# Mutating a minibinder against the ATP synthase epsilon chain

The target, a bacterial ATP synthase epsilon chain: MKTLSLKIVTPERIVFEDLVEAVSVMTQTGEITILPNHAPLVSLLKAGEMRLFSKGMESLLAVSTGVIEVKPGNEVIVLADTAERADELVLEQIEEAKKLAQKRLEEARNKSEVAYADALVNLEKELARYKVAMKGKYRNVGKTR

The starting 70-residue minibinder: MIIIIIKIIIELVEVLIESGNESDFISLRKELEKEFKKYKNLKDIDIGPKGSLRKLFKRLKKLIEKQENQ

Computed backbone of the complex, before any changes:
């Protein structure tokens, strides 16, 4: 079975670098799945869940906005502002960050349109992290389906 | 390593330049090369102006968005 050479990077670090069988990402037009021999592509990513398939196993990451590049020769590069593997997310910290983002959104309601929009974008990011952390918990603590 | 990350971003920008004639991408590549030289001279891999690279990456995303909307 053919594989993809995948790198996931942020401006600060290399988050993932290995061979995978498939990569699913969220774009502006919806979720796409990259398989071997996919045509070359450069596209913007939306904040959301990213799924990697390797050795019959699914791995989850939370990514912010970014860019995906599919290169000739089954090489894929993902550049994101932030990216965390599910096993990097500490659920207690994510729950606190989510609560804080919700509070800041409530506080921004009475301020400016820009402050409200910024708070909403930050909340969307934290919700994506929360969802990935919750899915990772189920997969890692024996609650699997 | 930030140097490797900057090189990855530069390579993507070079592909975008080759697929279209965009002076903004050429300008962005020049700023990324300047940032690359700055980190080579400092020898510090875990400190420095990460904000500058994030700013350049934000600019890259905006240029790609502009291209997709054309």
């Amino acid at each position: 079975m053919k594989t993809l050479s995948l790198k996931i990077v942020t401006p600060e670090r290399i988050v993932f670098e290995d061979l995978v069988e498939a990569v699913s990402v969220m774009t502006q037009t919806g979720e796409i799945t990259i398989l071997p021999n996919h045509a070359p592509l450069v596209s913007l990513l939306k904040a959301g869940e990213m799924r990697l398939f390797s050795k019959g196993m699914e791995s989850l990451l939370a990514v912010s906005t970014g860019v995906i590049e599919v290169k000739p020769g089954n090489e894929v590069i993902v550049l994101a502002d932030t990216a965390e593997r599910a096993d990097e997310l500490v659920l207690e910290q994510i729950e606190e960050a989510k609560k804080l983002a919700q509070k800041r959104l409530e506080e921004a309601r009475n301020k400016s349109e820009v402050a409200y929009a910024d708070a909403l974008v930050n909340l969307e990011k934290e919700l994506a992290r929360y969802k990935v952390a919750m899915k990772g918990k189920y997969r890692n603590v024996g609650k699997t389906r | 390593m930030i140097i490797i990350i900057i090189k990855i971003i530069i390579e993507l920008v070079e592909v975008l330049i080759e697929s279209g004639n965009e002076s903004d991408f050429i300008s962005l590549r020049k700023e990324l090369e300047k940032e690359f030289k700055k980190y080579k001279n400092l020898k510090d891999i875990d400190i420095g102006p990460k904000g500058s690279l994030r700013k350049l990456f934000k600019r890259l995303k905006k240029l790609i968005e502009k291209q997709e909307n054309q």

The site lies mostly on target strands, where V9, V42, L44, V67, I77 and L79 offer nonpolar surface. Nearby loops supply P11, T65 and the acidic E12 and D81. The binder meets this surface with helices 1 and 3.

All structures and outcomes here are computer predictions, not measurements. Each variant is compared with the parent sequence, the best design up to that point.

## K61A

Binder K61, in helix 3, lies against target L44 and G66, hydrogen-bonds to T65 and forms a salt bridge with D81. Per the model, K61A probably impairs recognition of the target. Alanine only grazes L44 and seems too short to cover this patch. The parent stays.

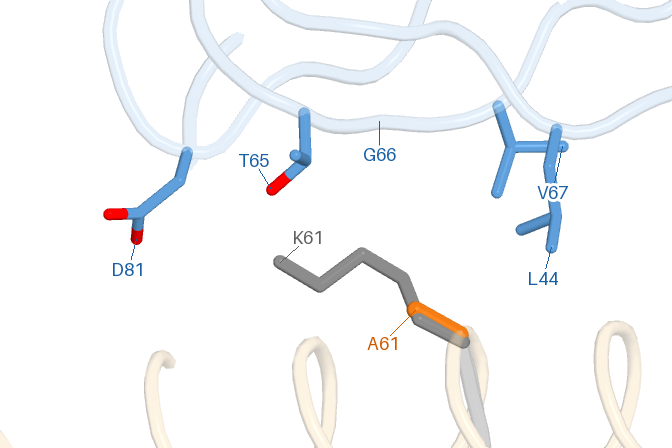
K61A beside target L44, T65, G66 and D81, with the old side chain gray, the new one orange and target residues blue. Each close-up shows one of several predicted models, with close polar atoms joined by dashes; the description keeps to bonds found in a majority of the models.

## L12P and E65K

Binder L12, in helix 1, touches target V42 and E69, while E65, in helix 3, rests on target L44. Placed in the parent, the pair shifts predicted binding very unfavorably. No reliable pose emerges. Proline may disrupt helix 1, but the charge reversal could also contribute.

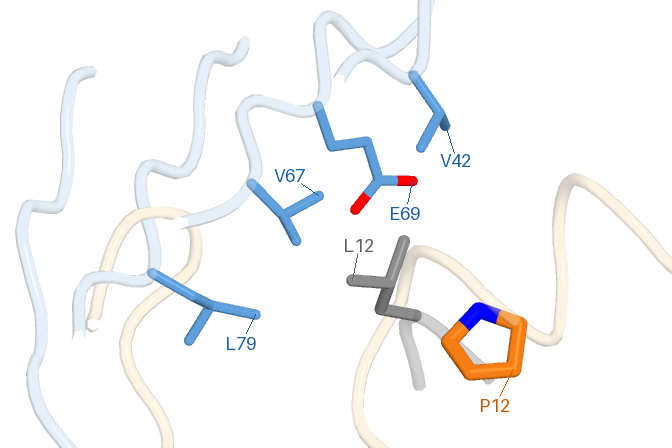
L12P overlaid on the parent's pose, near target V42, V67, E69 and L79.

## K61V

This variant replaces the binder lysine that reaches target L44, T65, G66 and D81. Where K61V is made, modelled affinity is preserved. Valine contacts only G66, so the lysine's polar bonds appear dispensable if some bulk remains. A tie leaves the parent in place.

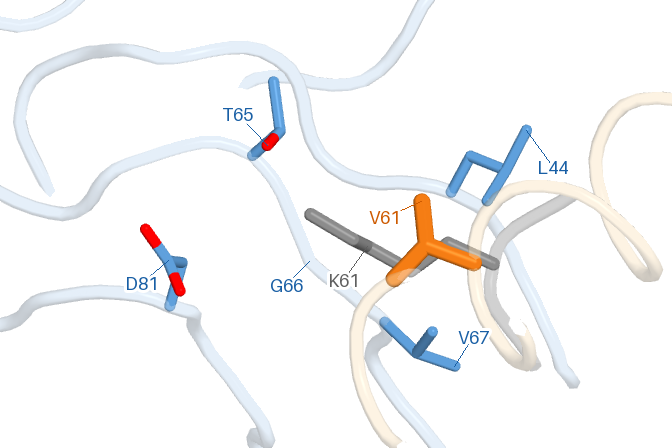
K61V beside target L44, T65, G66 and D81.

## I5E and L53M

Binder I5, in helix 1, lies along target P11, E12 and R13, and L53, in helix 3, also touches P11. After both mutations, the binder is expected to lose affinity relative to the parent. E5 reaches V9 and P11, while M53 has no lasting contact. A charge on nonpolar surface and reduced cover of P11 are both plausible costs.

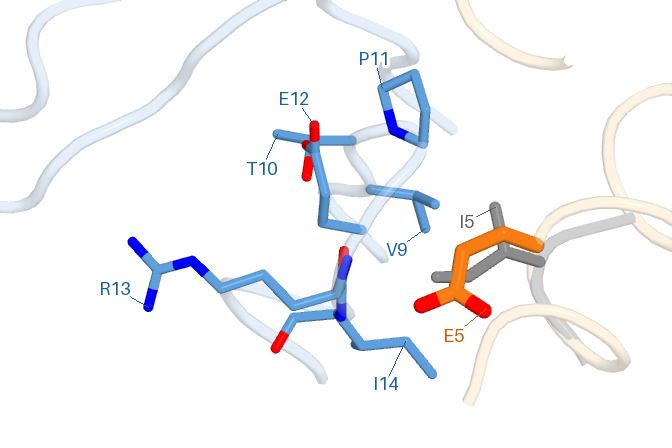
I5E beside target V9, P11, E12 and R13.

## M1S and L12I

Binder M1, at the N-terminus, has no stable contact, and L12 touches target V42 and E69. Per the model, M1S with L12I probably enhances recognition. S1 remains unengaged and I12 keeps only E69, but binder I5 gains target T10, and binder E68 gains hydrogen bonds to Q28 and S43. The binder may sit a little differently, though neither mutation can be credited alone. This variant becomes the parent.

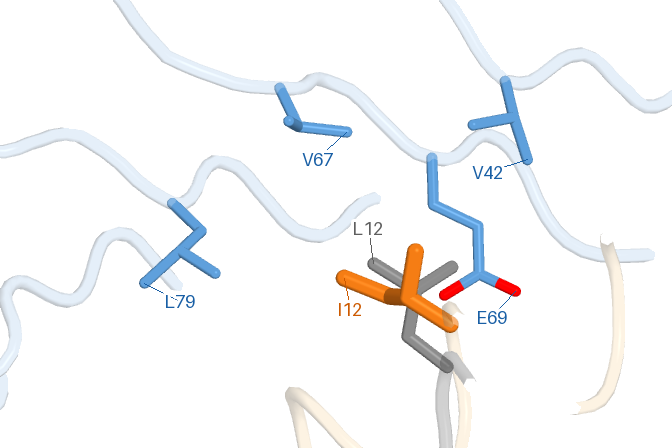
L12I beside target V42, V67, E69 and L79.

## F57P

Binder F57, in helix 3, sits against target G66, L79, A80 and D81. F57P shifts computed binding strongly for the worse. The model finds no dependable pose. Proline removes both the aromatic ring and a backbone hydrogen-bond donor, so packing and helix probably suffer together.

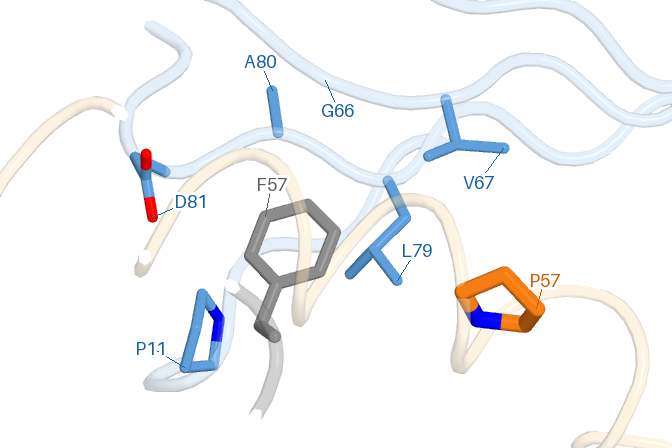
F57P overlaid on the parent's pose, near target G66, L79, A80 and D81.

## I12M and F57W

Binder I12 touches target E69, and F57 covers G66 and L79 through D81. With I12M and F57W, predicted affinity falls steeply. The placement of the binder becomes uncertain. Tryptophan may be too large for this spot, although the methionine could share responsibility.

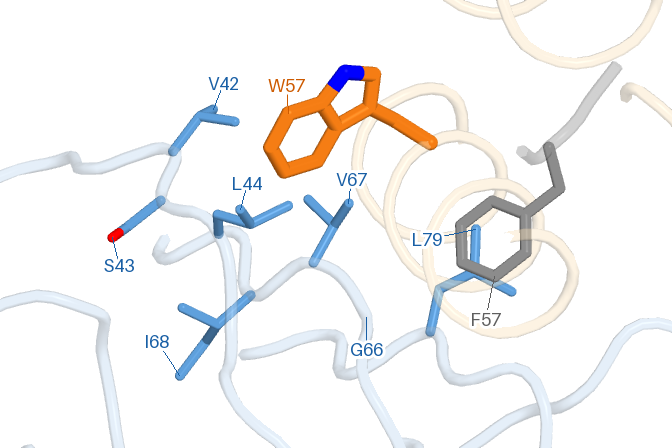
F57W overlaid on the parent's pose, near target L44, G66, V67 and L79.

## I5M

Binder I5 runs along target T10 through R13. After I5M, the binder is predicted to show a large loss in affinity. No convincing complex forms. Methionine is also nonpolar, so hydrophobicity alone seems insufficient here, and its flexibility may count against it.

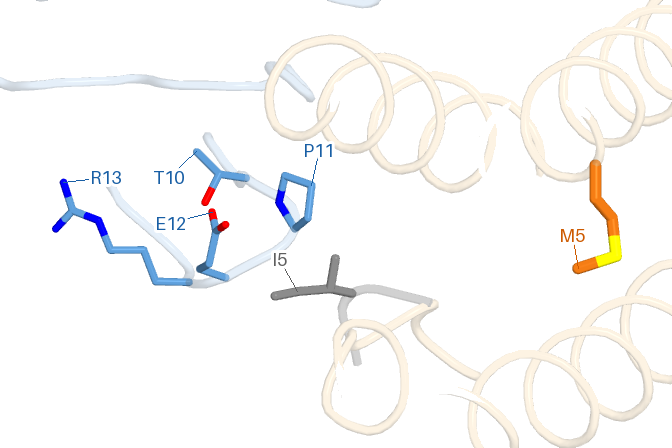
I5M overlaid on the parent's pose, near target T10, P11, E12 and R13.

## I2L and K61L

Binder I2, in helix 1, brushes target P11, and K61 contacts L44, T65, G66 and D81. Per the model, I2L with K61L probably leaves recognition intact. L2 still only brushes P11, while L61 packs against L44, T65, G66 and V67. Nonpolar contact apparently substitutes for the lysine's polar bonds. The parent is unchanged.

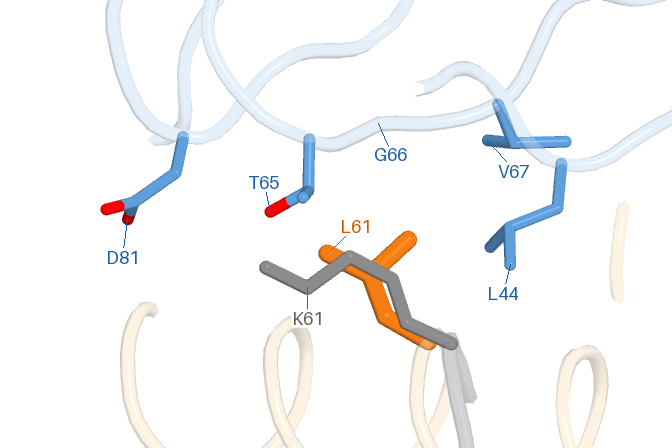
K61L beside target L44, T65, G66 and V67.

## L53Y and F57Y

Binder L53 rests on target P11, and F57 on G66, L79, A80 and D81. Placed in the parent, the two tyrosines shift modelled binding very unfavorably. The resulting pose is too uncertain to read contacts from. Crowding at 53 or a buried hydroxyl at 57 could be responsible.

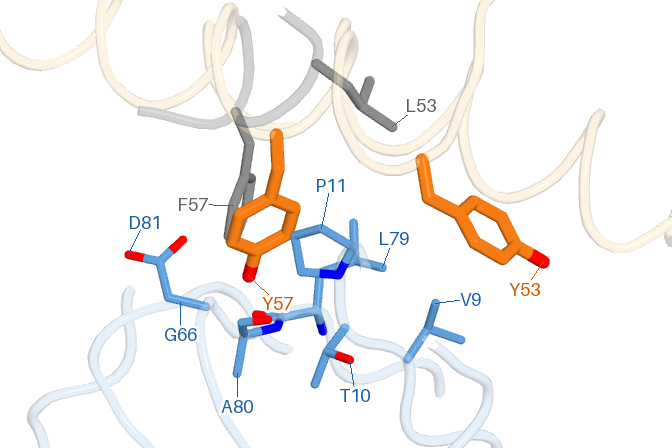
F57Y and L53Y near target P11, G66, L79 and D81.

## E65V

Binder E65 leans on target L44. Where E65V is made, predicted affinity slips. Valine still touches L44, but binder K61 loses its packing on target T65, and E68 its hydrogen bond to Q28. A short, beta-branched residue suits helices poorly and may unsettle these neighbors.

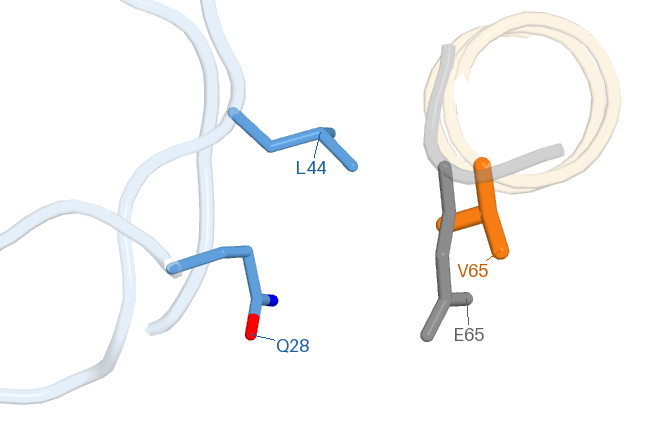
E65V beside target Q28 and L44.

## L16Q and F57M

Binder L16, in helix 1, contacts target V42, and F57 contacts G66, L79, A80 and D81. After L16Q and F57M, the binder is expected to have less affinity than the parent. Q16 barely reaches V42, M57 trades G66 for P11, and binder R54 loses a salt bridge to D81. Both mutations may weaken nonpolar packing, and their effects cannot be separated.

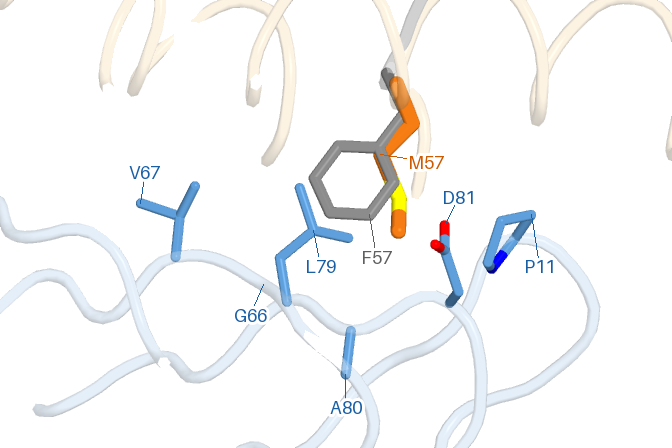
F57M beside target P11, L79, A80 and D81.

## I5F

Binder I5 touches target T10, P11, E12 and R13. Per the model, I5F probably enhances recognition. The ring contacts V9, T10, P11 and L79. Binder I2 gains a backbone hydrogen bond with P11, I4 reaches target I14 and I8 reaches L79, although I9 lets go of L79 and E68 loses packing on L44. A rigid, flat side chain seems to fit this nonpolar patch better than isoleucine or methionine. I5F joins M1S and L12I in the parent.

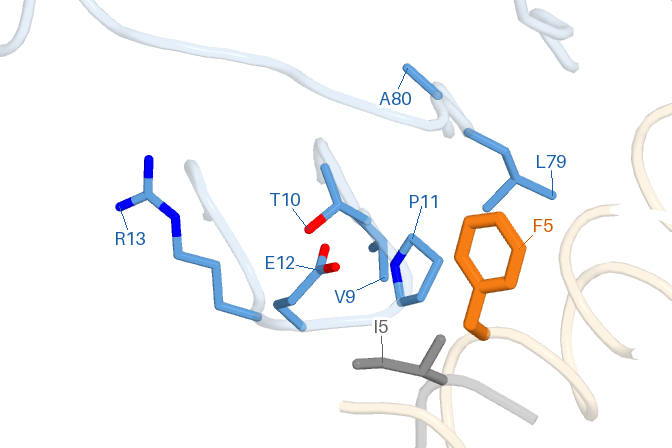
I5F beside target V9, T10, P11 and L79.

## I4L and I9M

In helix 1, binder I4 touches target I14, and I9 skims L79. Added to the parent, I4L and I9M leave predicted binding where it was. L4 also reaches target V9, while M9 stays marginal. These conservative swaps appear tolerated, but neither is kept.

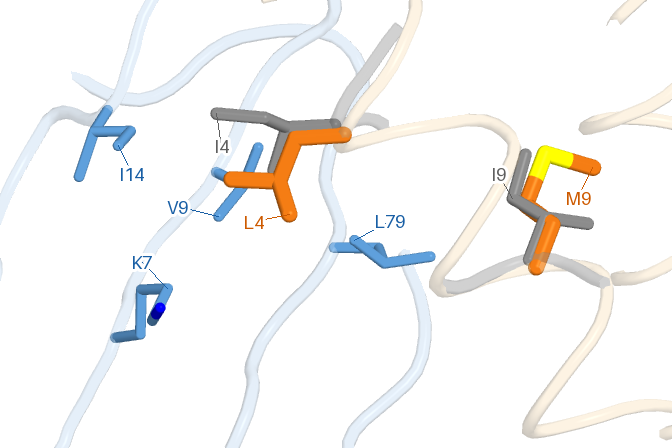
I4L and I9M near target V9, I14 and L79.

## V15T and S52E

Binder V15, in helix 1, only grazes target V42 and E69, and S52, in helix 3, has no persistent contact. Where V15T and S52E are made, computed affinity is preserved. T15 grazes E69 and E52 stays clear of the target, so both positions probably contribute little. The parent stands.

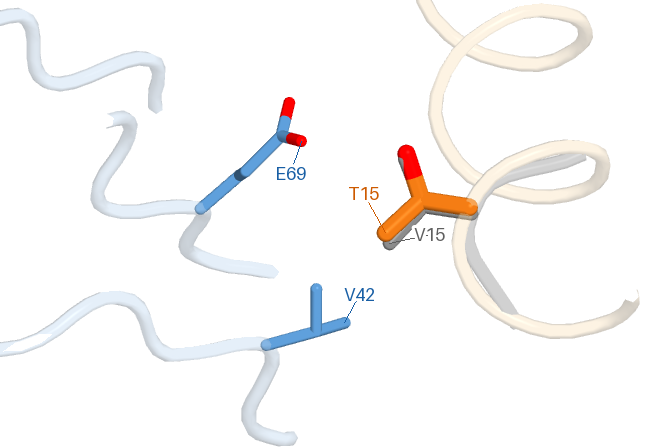
V15T near target V42 and E69.

## I4L and G51K

Binder I4 rests on target I14, while G51, in helix 3, makes no regular contact. After I4L and G51K, the binder is predicted to match the parent in affinity. L4 again adds V9, K51 remains free, and binder K50 loses P11 and E12. These changes may be minor or may cancel, and the pair is not adopted.

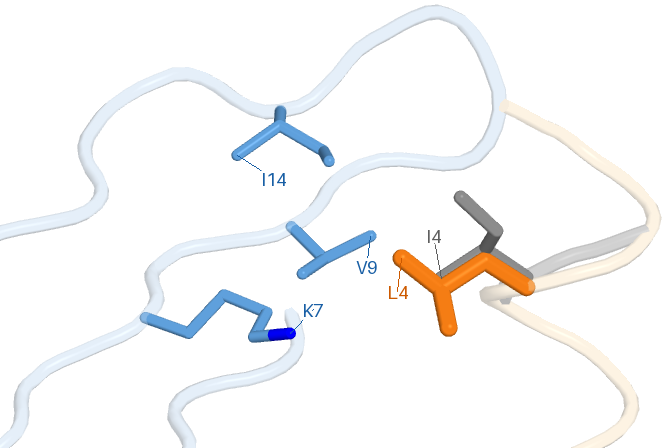
I4L beside target K7, V9 and I14.

## E65F

Binder E65 lies against target L44. Per the model, E65F probably leaves recognition intact. Phenylalanine touches both L44 and Q28, suggesting that the negative charge is unnecessary and that a longer side chain than valine serves well. The parent keeps its glutamate.

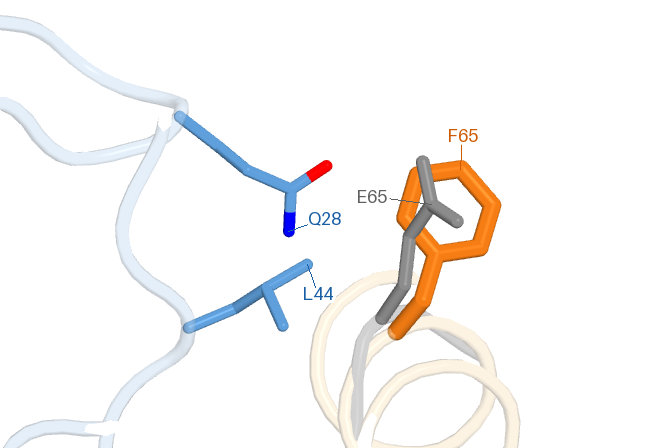
E65F beside target Q28 and L44.

## I12F

Binder I12 now contacts target E69 and L79. Placed in the parent, I12F shifts modelled binding unfavorably. The ring reaches V42, V67 and E69 but gives up L79, and binder I64 loses target S43. Touching more residues need not mean a better fit, and the extra bulk may displace the helices.

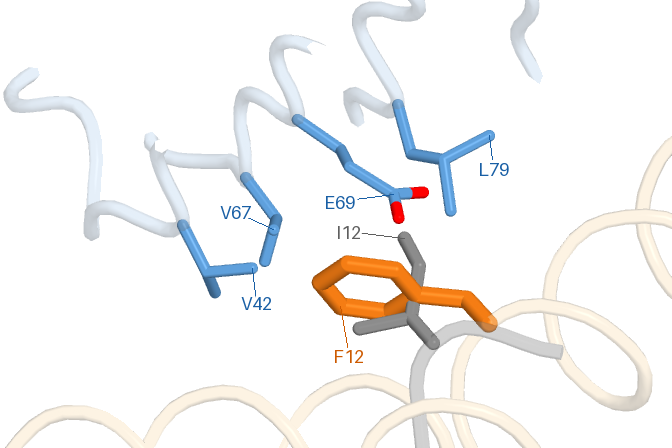
I12F beside target V42, V67, E69 and L79.

## I9M and E65K

Binder I9 skims target L79, and E65 touches L44. With I9M and E65K, predicted affinity drops sharply. M9 settles against L79, but K65 leaves the target. Binder K50 loses P11 and E12, and R54 loses its hydrogen bond to the D81 backbone. Since I9M was tolerated alongside I4L, E65K is the likelier cause, though the contacts do not explain why lysine would be so costly.

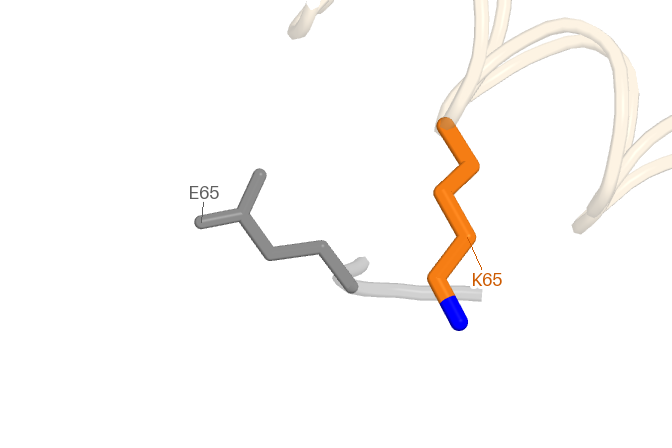
E65K, with the parent overlaid on the variant's pose.

## The resulting design

The best design carries M1S, I5F and L12I: SIIIFIKIIIEIVEVLIESGNESDFISLRKELEKEFKKYKNLKDIDIGPKGSLRKLFKRLKKLIEKQENQ

It is predicted to bind far better than the starting design, with a confidently modelled interface.

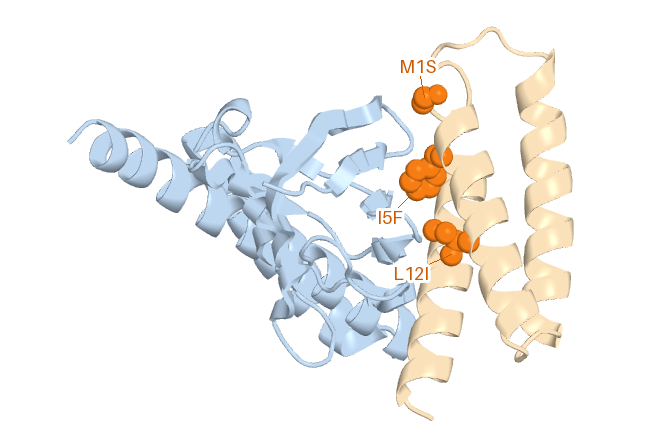
The final complex, with the target pale blue, the binder pale orange and the side chains that differ from the start as orange spheres.

## What this target wants

The predictions favor a nonpolar core around target V9, P11 and L79, covered by phenylalanines at binder positions 5 and 57. At 5, phenylalanine outperforms isoleucine, and methionine fares badly. Every variant replacing F57 loses ground, though only proline was tried alone. Position 12 appears to suit a compact aliphatic residue such as isoleucine over an aromatic one. Binder I8, L16, L53 and I64 extend the nonpolar contact.

Polar contacts border this core in the model. Binder R54 pairs with target E12 and D81, and binder E68 hydrogen-bonds to Q28, S43 and the L44 backbone, although neither was mutated. Near target L44, binder position 61 accepts lysine, valine or leucine, and position 65 accepts glutamate or phenylalanine. Positions 4, 15, 51 and 52 tolerate the changes tried.

The predictions argue against proline in the contacting helices, alanine at 61 and valine at 65. Lysine at 65, glutamate at 5 and larger aromatics at 57 also look unfavorable, with the caution that each appeared only alongside another mutation.